# A minibinder on a nucleotidyl transferase domain

The surface under the binder was one face of a helix, together with a neighbouring strand, some loops and part of the N-terminal helix. It belonged to a polymerase nucleotidyl transferase domain-containing protein from the TACK group. None of these binders was made or tested; structures and outcomes alike were computed.

The target sequence: MSFDIYIEEGEKALEALRKYREVAEKVKEAARKIAGNAKVYVFGSALTGRYTAASDIDILIVADIGKEEATLLKAEIYKTVDAPVEVHVATQEQFERWYKRFIHRLEEI

The starting minibinder, 94 residues long: NEEEEEEQEELIEEVARGIRKLRELLDEAEEEAPESAEEIRFLRRILQVAEEILQDYARDPARRIRQARSFRRTMKEVLRFLFDRIEEIRRRRQ

Structure prediction before any mutation:
């Protein structure tokens, strides 16, 4: 495996982090196929700009679905979105109770 | 390099073994708890996606470099969830 592929993949990872909104739009499209009224937010280092090529794009999906559907959703997003994302799934109650209270900056996509 | 490639091959094999074991457990659960067939069908759908992820990961060196940590995290989460749900279905029969 050549050294050039490591540089190329690192540059692609940084590009995805710079274009996190485009990545999140793809996540939103995939999420709505399973959970039609899903809301999608970005938070964390992609939003603050404090990231490296090893960072993930933190994405929160708010949808009132059970754990089986949430697990399928995470798997499908990993399969179909070629970017370094970390997917969190929360019900509306969990969003209001935890995410809105403890995450300083959330950007709705 | 050669060490990273061996580590990736070991990870792929470990995940493959987990998928095979979960398929066996799903087959057993379906025989034992036919009333849970709809739930088992949904779990099989999740396992199928996990298998497709493994196949894509195994075939793509660029993805291994870019997403090794995400692969490990995602697959462990998915396989752990499946194991726990299958065990819960079987426990309800006792």
């Amino acid at each position: 495996m050549s050294f050039d592929i490591y540089i190329e993949e690192g540059e692609k990872a940084l590009e995805a982090l710079r274009k996190y909104r485009e990545v999140a739009e793809k996540v939103k499209e995939a999420a709505r196929k399973i959970a039609g009224n899903a809301k999608v937010y970005v938070f964390g280092s992609a939003l603050t700009g404090r990231y490296t090529a090893a960072s993930d794009i933190d994405i929160l999906i708010v949808a009132d679905i059970g754990k089986e559907e949430a697990t399928l959703l995470k798997a499908e997003i990993y399969k179909t979105v070629d970017a370094p994302v970390e997917v969190h799934v929360a019900t509306q109650e969990q969003f209001e109770r935890w995410y809105k209270r403890f995450i300083h900056r959330l950007e709705e996509i | 390099n050669e060490e990273e490639e061996e580590e990736q091959e070991e990870l792929i094999e470990e995940v493959a073994r987990g998928i095979r074991k979960l398929r066996e457990l799903l087959d057993e659960a379906e025989e034992e708890a036919p009333e849970s067939a709809e739930e088992i069908r949904f779990l099989r759908r999740i396992l199928q996606v996990a298998e497709e992820i493994l196949q894509d990961y195994a075939r793509d060196p660029a993805r291994r470099i870019r997403q090794a940590r995400s692969f490990r995290r995602t697959m462990k989460e998915v396989l752990r969830f499946l194991f726990d749900r299958i065990e819960e279905i079987r426990r309800r029969r006792q």

Binder helices 2 and 3 lay against the target helix that carries K67 through K79, and helix 3 reached across the rest of the site. Each design was made from the best so far, which we will call the template, and replaced it only if predicted to be better.

## Helix 3 and its polar contacts

We begin with R73E. The binder's arginine formed a salt bridge with target D56 and rested against E86. The variant was predicted to engage the target less strongly than the template did. Glutamate found no steady partner, probably because both of those neighbours shared its negative charge.

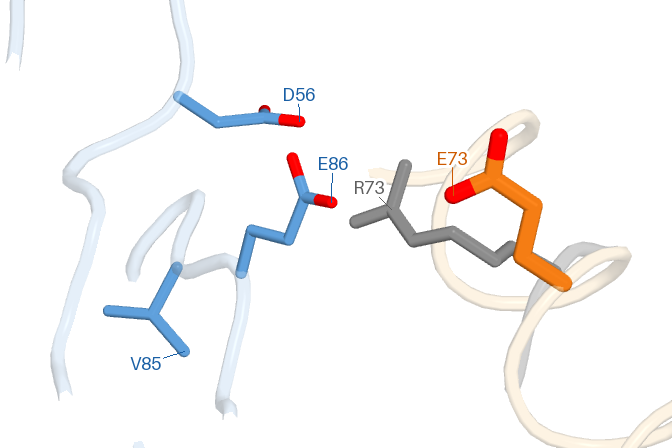
R73E beside target D56, V85 and E86, with the old side chain gray, the new one orange and target residues blue. Dashes in these pictures mark polar contacts in a single prediction; the text follows the consensus of the predictions, so the two can differ.

Next came R69N, at an arginine that hydrogen-bonded to the backbone of target A54. The result was modelled as about as tight a binder as the template. Asparagine made no lasting contact, while binder V49 picked up target K79. The hydrogen bond seemed dispensable.

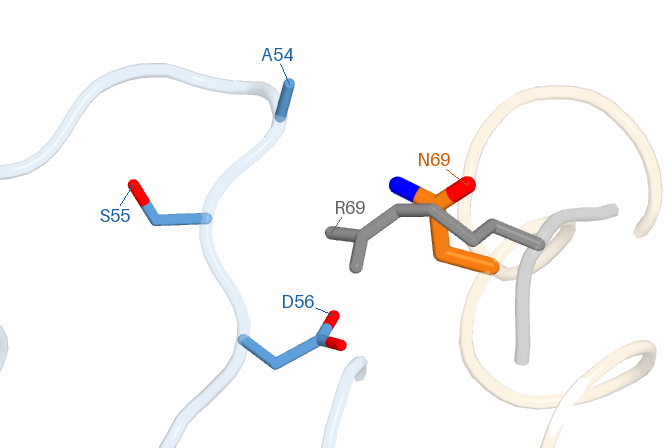
R69N near target A54, S55 and D56.

Q67N shortened a glutamine that hydrogen-bonded to the backbone of target A83. With it in place, the binder roughly matched the template in the prediction. Asparagine only grazed target Y78 and D82 through P84, and binder R63 lost its bond to the Y78 backbone. Apparently neither bond contributed much.

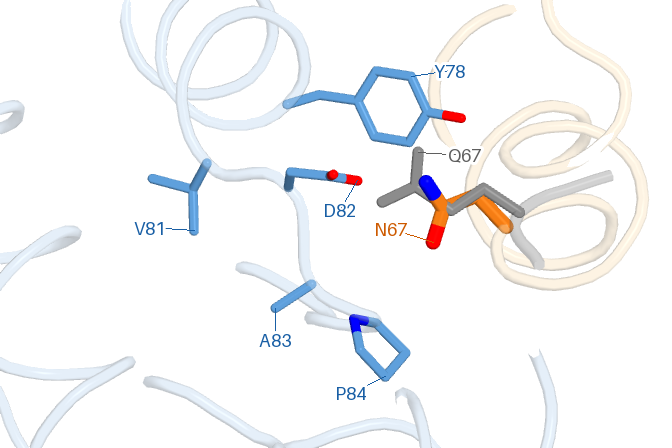
Q67N with target Y78 and V81 through P84.

V78I and R85F came together, changing a valine that touched target T71 and an arginine paired with target E68. Against the template, predicted binding was weaker. Isoleucine sat on target A75, phenylalanine lay against E68, and binder E77 stopped packing against target K74. Altered packing or the lost salt bridge could have been responsible.

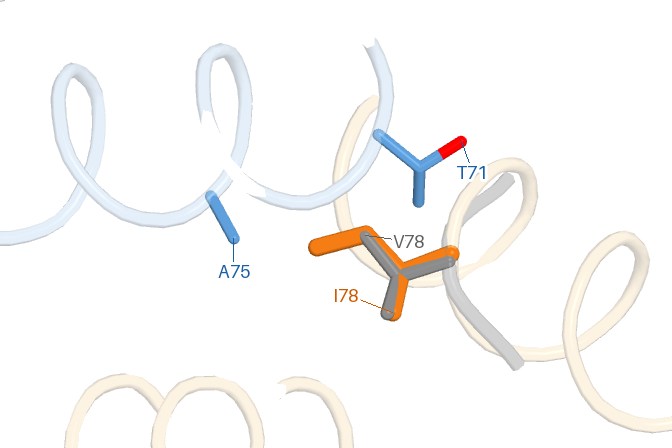
V78I next to target T71 and A75.

Now consider R85E alone, which reversed the binder's charge in that salt bridge to target E68. It tended to leave computed binding alone, even though two acids now sat close together. The bridge was probably worth little, as is common for charge pairs exposed to water.

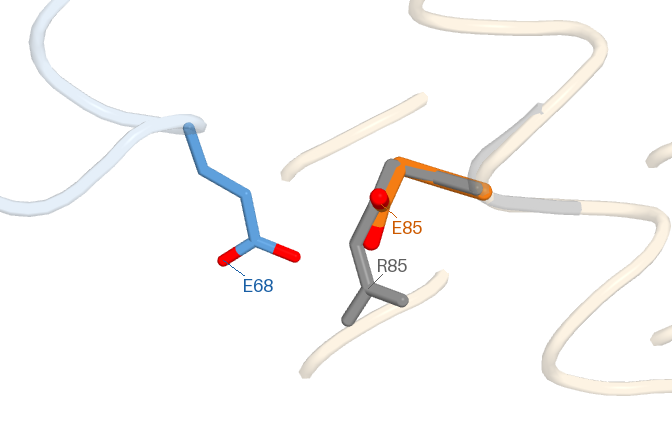
R85E facing target E68.

## Helix 2 and its neighbours on helix 3

I53T changed a helix 2 isoleucine nestled against target A75, Y78 and K79. This variant was expected to engage the target less strongly than the template. Threonine scarcely reached A75 and K79, although binder Q67 gained packing on target A83. A smaller, more polar side chain probably covered this nonpolar patch poorly.

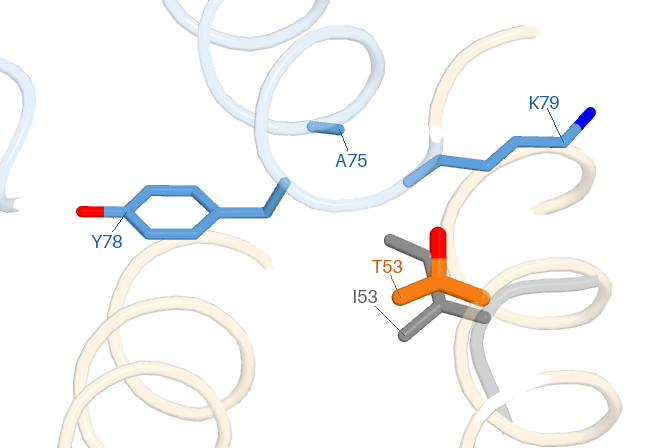
I53T among target A75, Y78 and K79.

E39N removed a binder acid that lay near another acid, target E68. The design came out about as tight as the template in the model. Asparagine held no stable contact, and any repulsion it relieved was presumably small.

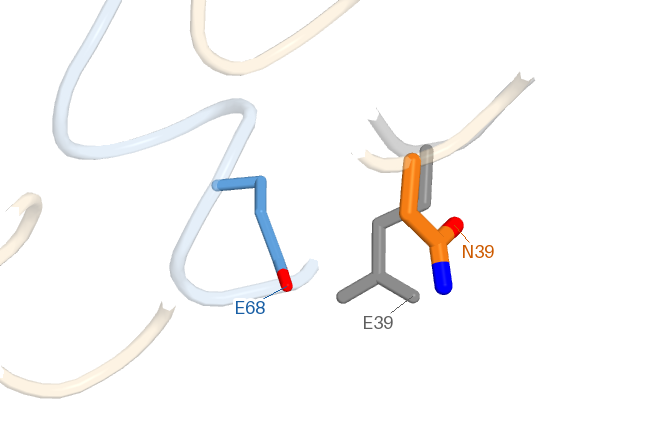
E39N near target E68.

I46W enlarged an isoleucine lying on target T71 and L72, while R66Y replaced an arginine that bridged to target E9 and D82, close to K12. With both in place, the binder was predicted to fall far short of the template, and it could not be placed reliably on the target. Crowding by tryptophan and loss of the salt bridges were both plausible causes.

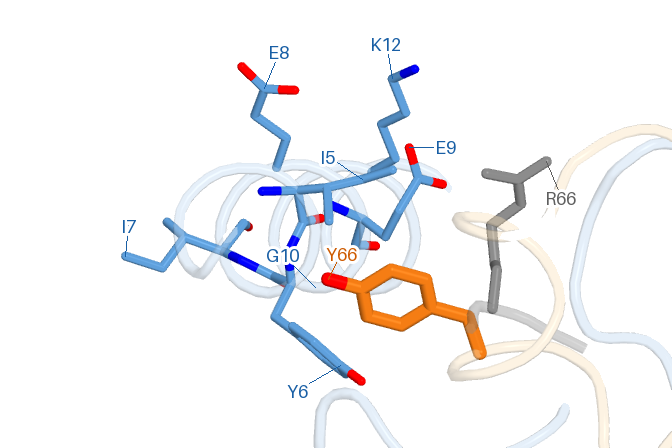
R66Y laid onto the template's pose, with target I5 through G10 and K12.

I53F and Q67R revisited the isoleucine on target A75, Y78 and K79 and the glutamine bonded to target A83. Compared with the template, modelled binding was weaker. Arginine gained a salt bridge to target D82 and bonds to the Y78 and V81 backbones. But phenylalanine lost A75, binder R63 and F71 lost contacts with target Y78, and binder V78 left target T71. Those losses may have outweighed the new polar contacts.

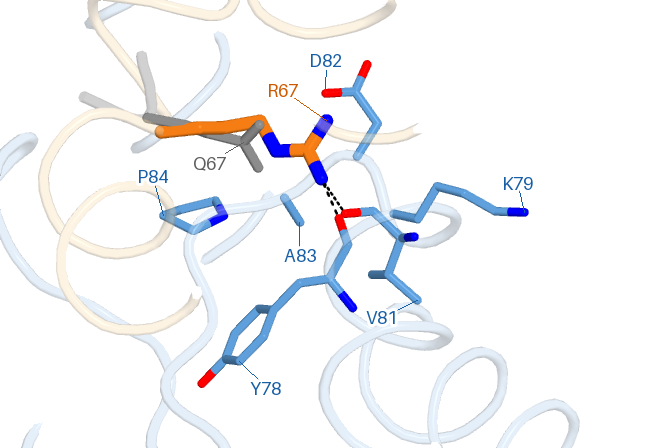
Q67R with target Y78, K79 and V81 through P84.

F42Y added a hydroxyl to a ring spanning target E68, E69 and L72, and E52R reversed an acid that was salt-bridged to target K79. The pair greatly worsened predicted binding, leaving no trustworthy model of the complex. Arginine may have repelled K79, or the hydroxyl may have fitted badly; this design could not separate the two.

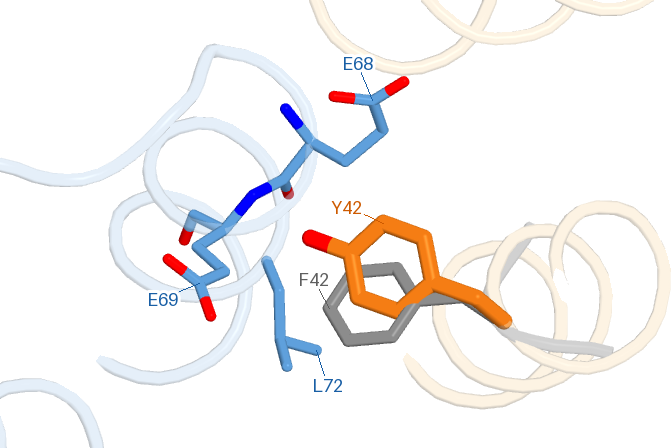
F42Y overlaid on the template's pose, with target E68, E69 and L72.

## Along the target helix

F81L exchanged a ring resting on target K67, E68 and T71 for a smaller aliphatic group. In the calculation, the variant engaged the target about as strongly as the template. Leucine reached the same residues, though binder I46 slipped off T71. An aromatic ring seemed unnecessary here.

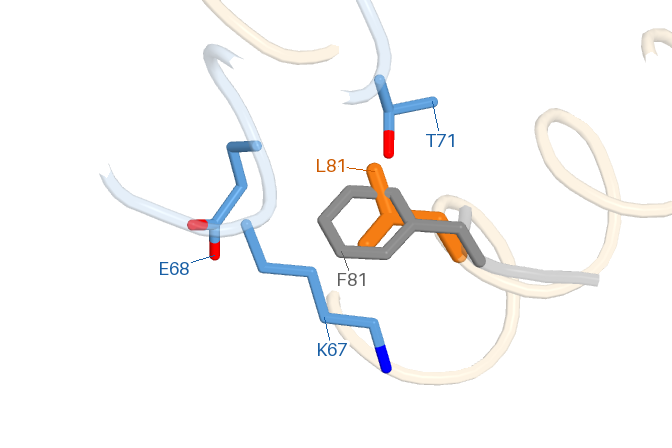
F81L against target K67, E68 and T71.

Then came I53Q, placing an amide where isoleucine met target A75, Y78 and K79. The result was predicted to be a far looser binder than the template, with no dependable bound arrangement. Taken with threonine, it suggested that this patch was a poor home for polar groups.

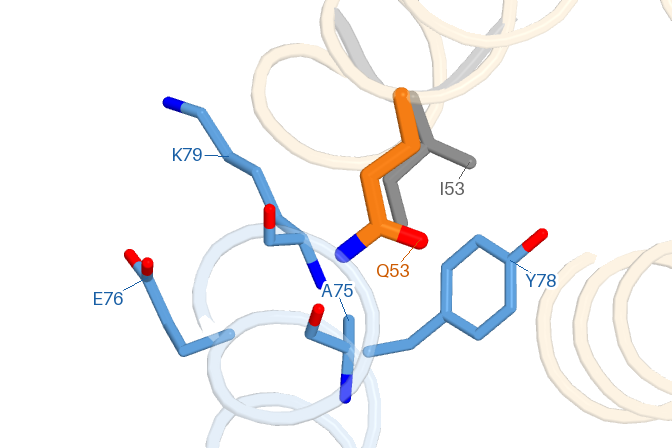
I53Q superimposed on the template's pose, with target A75, E76, Y78 and K79.

T74I changed a binder threonine that leaned on target Y78. With this mutation, the binder outperformed the template in the prediction. Isoleucine touched target K74 and A75 as well as Y78, while binder R63 lost its bond to Y78 and binder V78 lost target T71. Trading a hydroxyl for more hydrocarbon probably filled the space beside the tyrosine better. This design became the template.

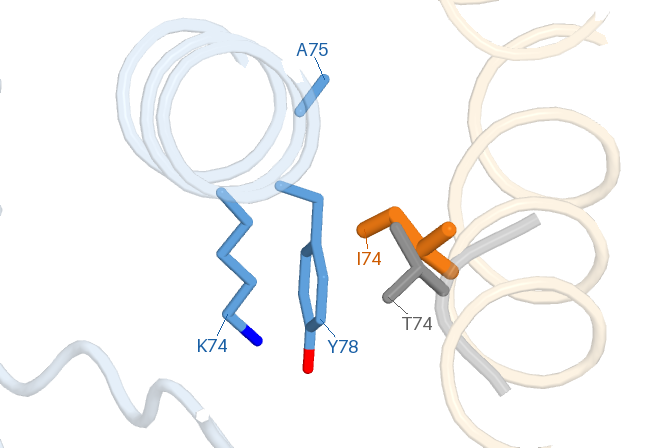
T74I among target K74, A75 and Y78.

On that background, E39Q neutralized the binder acid near target E68. Set against the new template, predicted binding was about equivalent. Glutamine formed a hydrogen bond to E68, but perhaps gained little over bonding to water, and it was not kept.

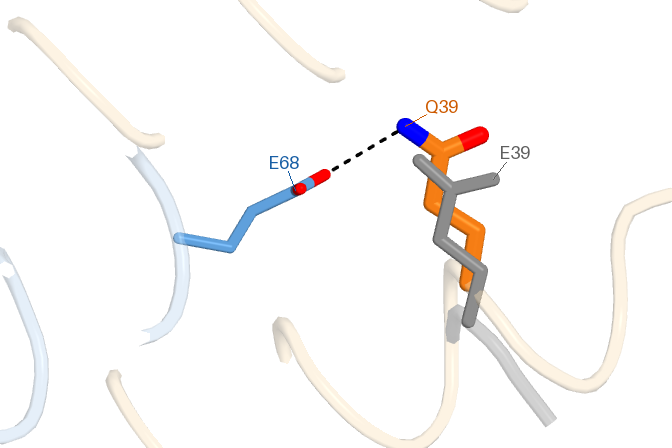
E39Q beside target E68.

Consider F81M, a flexible replacement for the ring on target K67, E68 and T71. It left expected binding much as it was. Methionine kept those partners, binder I46 and R85 gained packing on E68, and binder V78 regained T71. The position seemed to accept varied nonpolar shapes, and the template stayed unchanged.

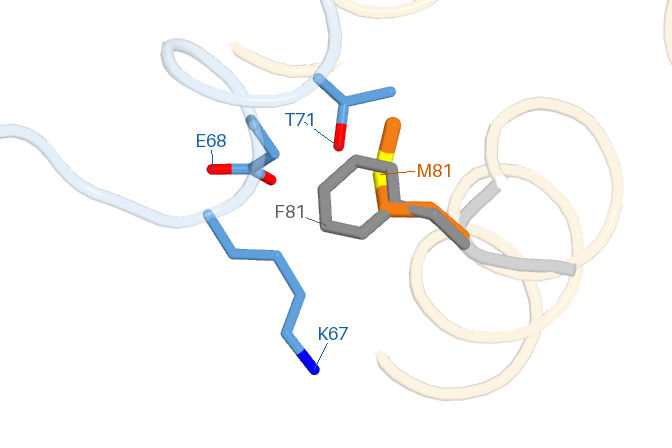
F81M alongside target K67, E68 and T71.

## Across the target's loops and helices

A62G trimmed an alanine touching target E9, and Q67M replaced a glutamine that by now only brushed target V81, D82 and A83. The variant was predicted to engage the target more strongly than the template did. Methionine settled on A83 and P84, while glycine hardly touched target I5 and E9. Elsewhere, the backbone of binder N1 bonded to target Y6, binder R63 bridged to D82, and binder R66 leaned on K12. A nonpolar side chain plausibly suited the alanine and proline, but neither mutation was tried alone. Both entered the template.

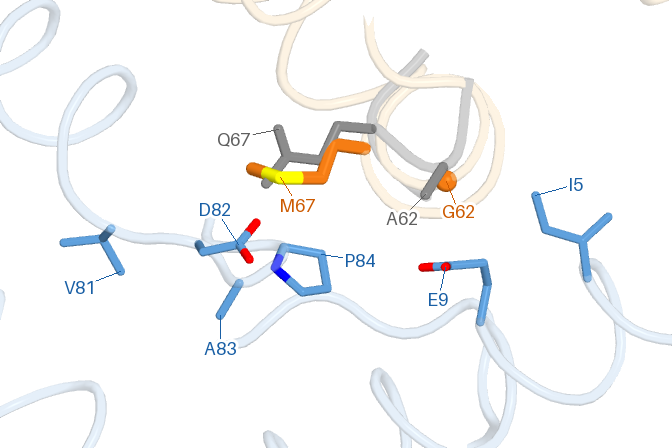
Q67M and A62G with target I5, E9 and V81 through P84.

F42L and I53A shrank the phenylalanine over target E68, E69 and L72 and the isoleucine now on target A75 and K79. The resulting binder was modelled as far looser than the template. Leucine retained only E68 and alanine only K79, and other contacts shifted along both binder helices. Thinner coverage of L72 and A75 was a likely cause.

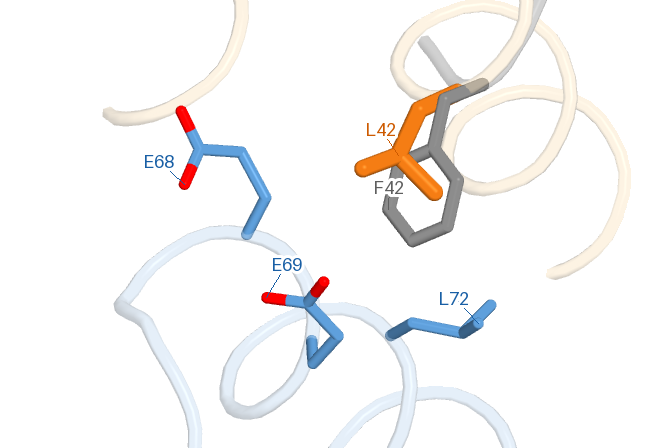
F42L over target E68, E69 and L72.

I65Y replaced an isoleucine on target I5, Y6 and E9, and S70L replaced a serine that touched target Y78 and bonded to the V85 backbone. With both present, computed binding fell far below the template's. Tyrosine lost I5. Leucine lay against Y78, P84 and V85, but the V85 backbone lost its bonds to binder positions 70 and 73, among other shifts. Covering a polar backbone without bonding to it may have been costly, though tyrosine could also have contributed.

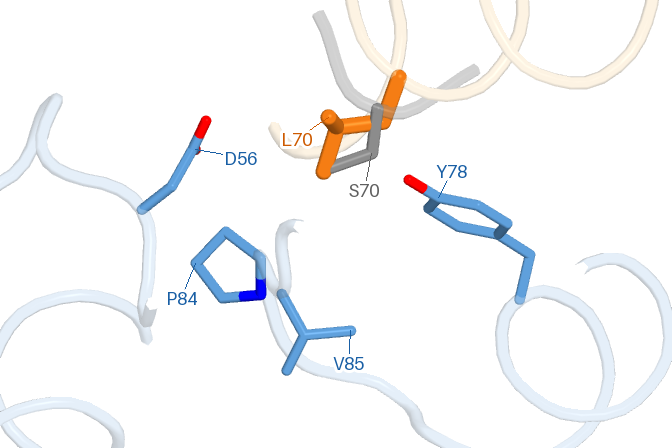
S70L with target D56, Y78, P84 and V85.

I53Y and V78H put polar rings in place of the isoleucine on target A75 and K79 and a valine that just skimmed target T71 and A75. Versus the template, predicted binding was far weaker. Tyrosine met target Y78 and K79, and histidine met target K74 and A75. Binder S70 gained a bond to D56 but left Y78, and binder I74 lost target K74. The rings may have disturbed an already close fit.

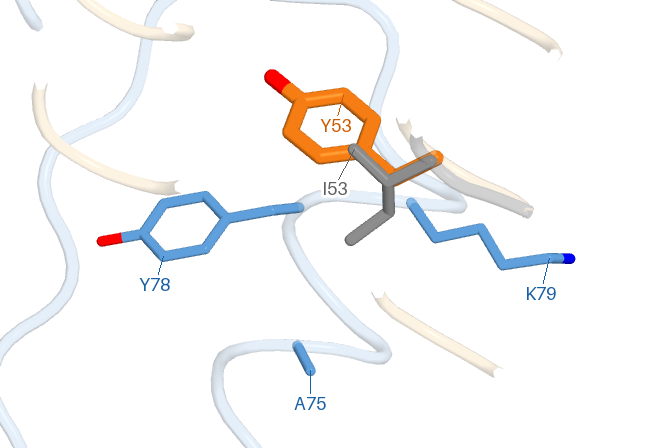
I53Y near target A75, Y78 and K79.

## The interface as a whole

The best design carried A62G, Q67M and T74I. It was predicted to bind far better than the starting minibinder, with a confidently modelled interface.

Its sequence: NEEEEEEQEELIEEVARGIRKLRELLDEAEEEAPESAEEIRFLRRILQVAEEILQDYARDPGRRIRMARSFRRIMKEVLRFLFDRIEEIRRRRQ

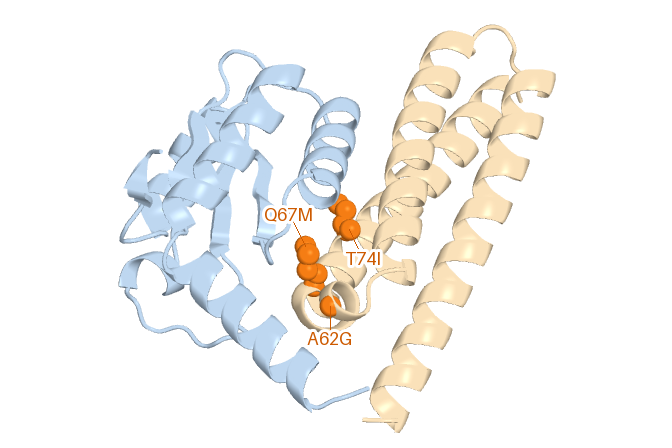
The final complex, with the target pale blue, the binder pale orange and side chains that differ from the start as orange spheres.

So what did this target want? The predictions favored branched, nonpolar side chains around target A75 and Y78, with isoleucine at binder positions 53 and 74. They also favored methionine at 67 against target A83 and P84, in combination with glycine at 62. Binder F42 and I46 covered target L72, although their importance was inferred only from paired mutations. Position 81 accepted phenylalanine, leucine or methionine.

Among the polar positions, the predictions favored arginine over an acid at 73, facing target D56 and E86. Paired mutations gave more tentative support for keeping binder E52, R66 and S70, while the changes tried singly at 39, 69 and 85 made little difference. The choices to avoid, by these predictions, were polar residues at 53 and combinations that thinned the packing on the target helix or added bulk where the fit was already close.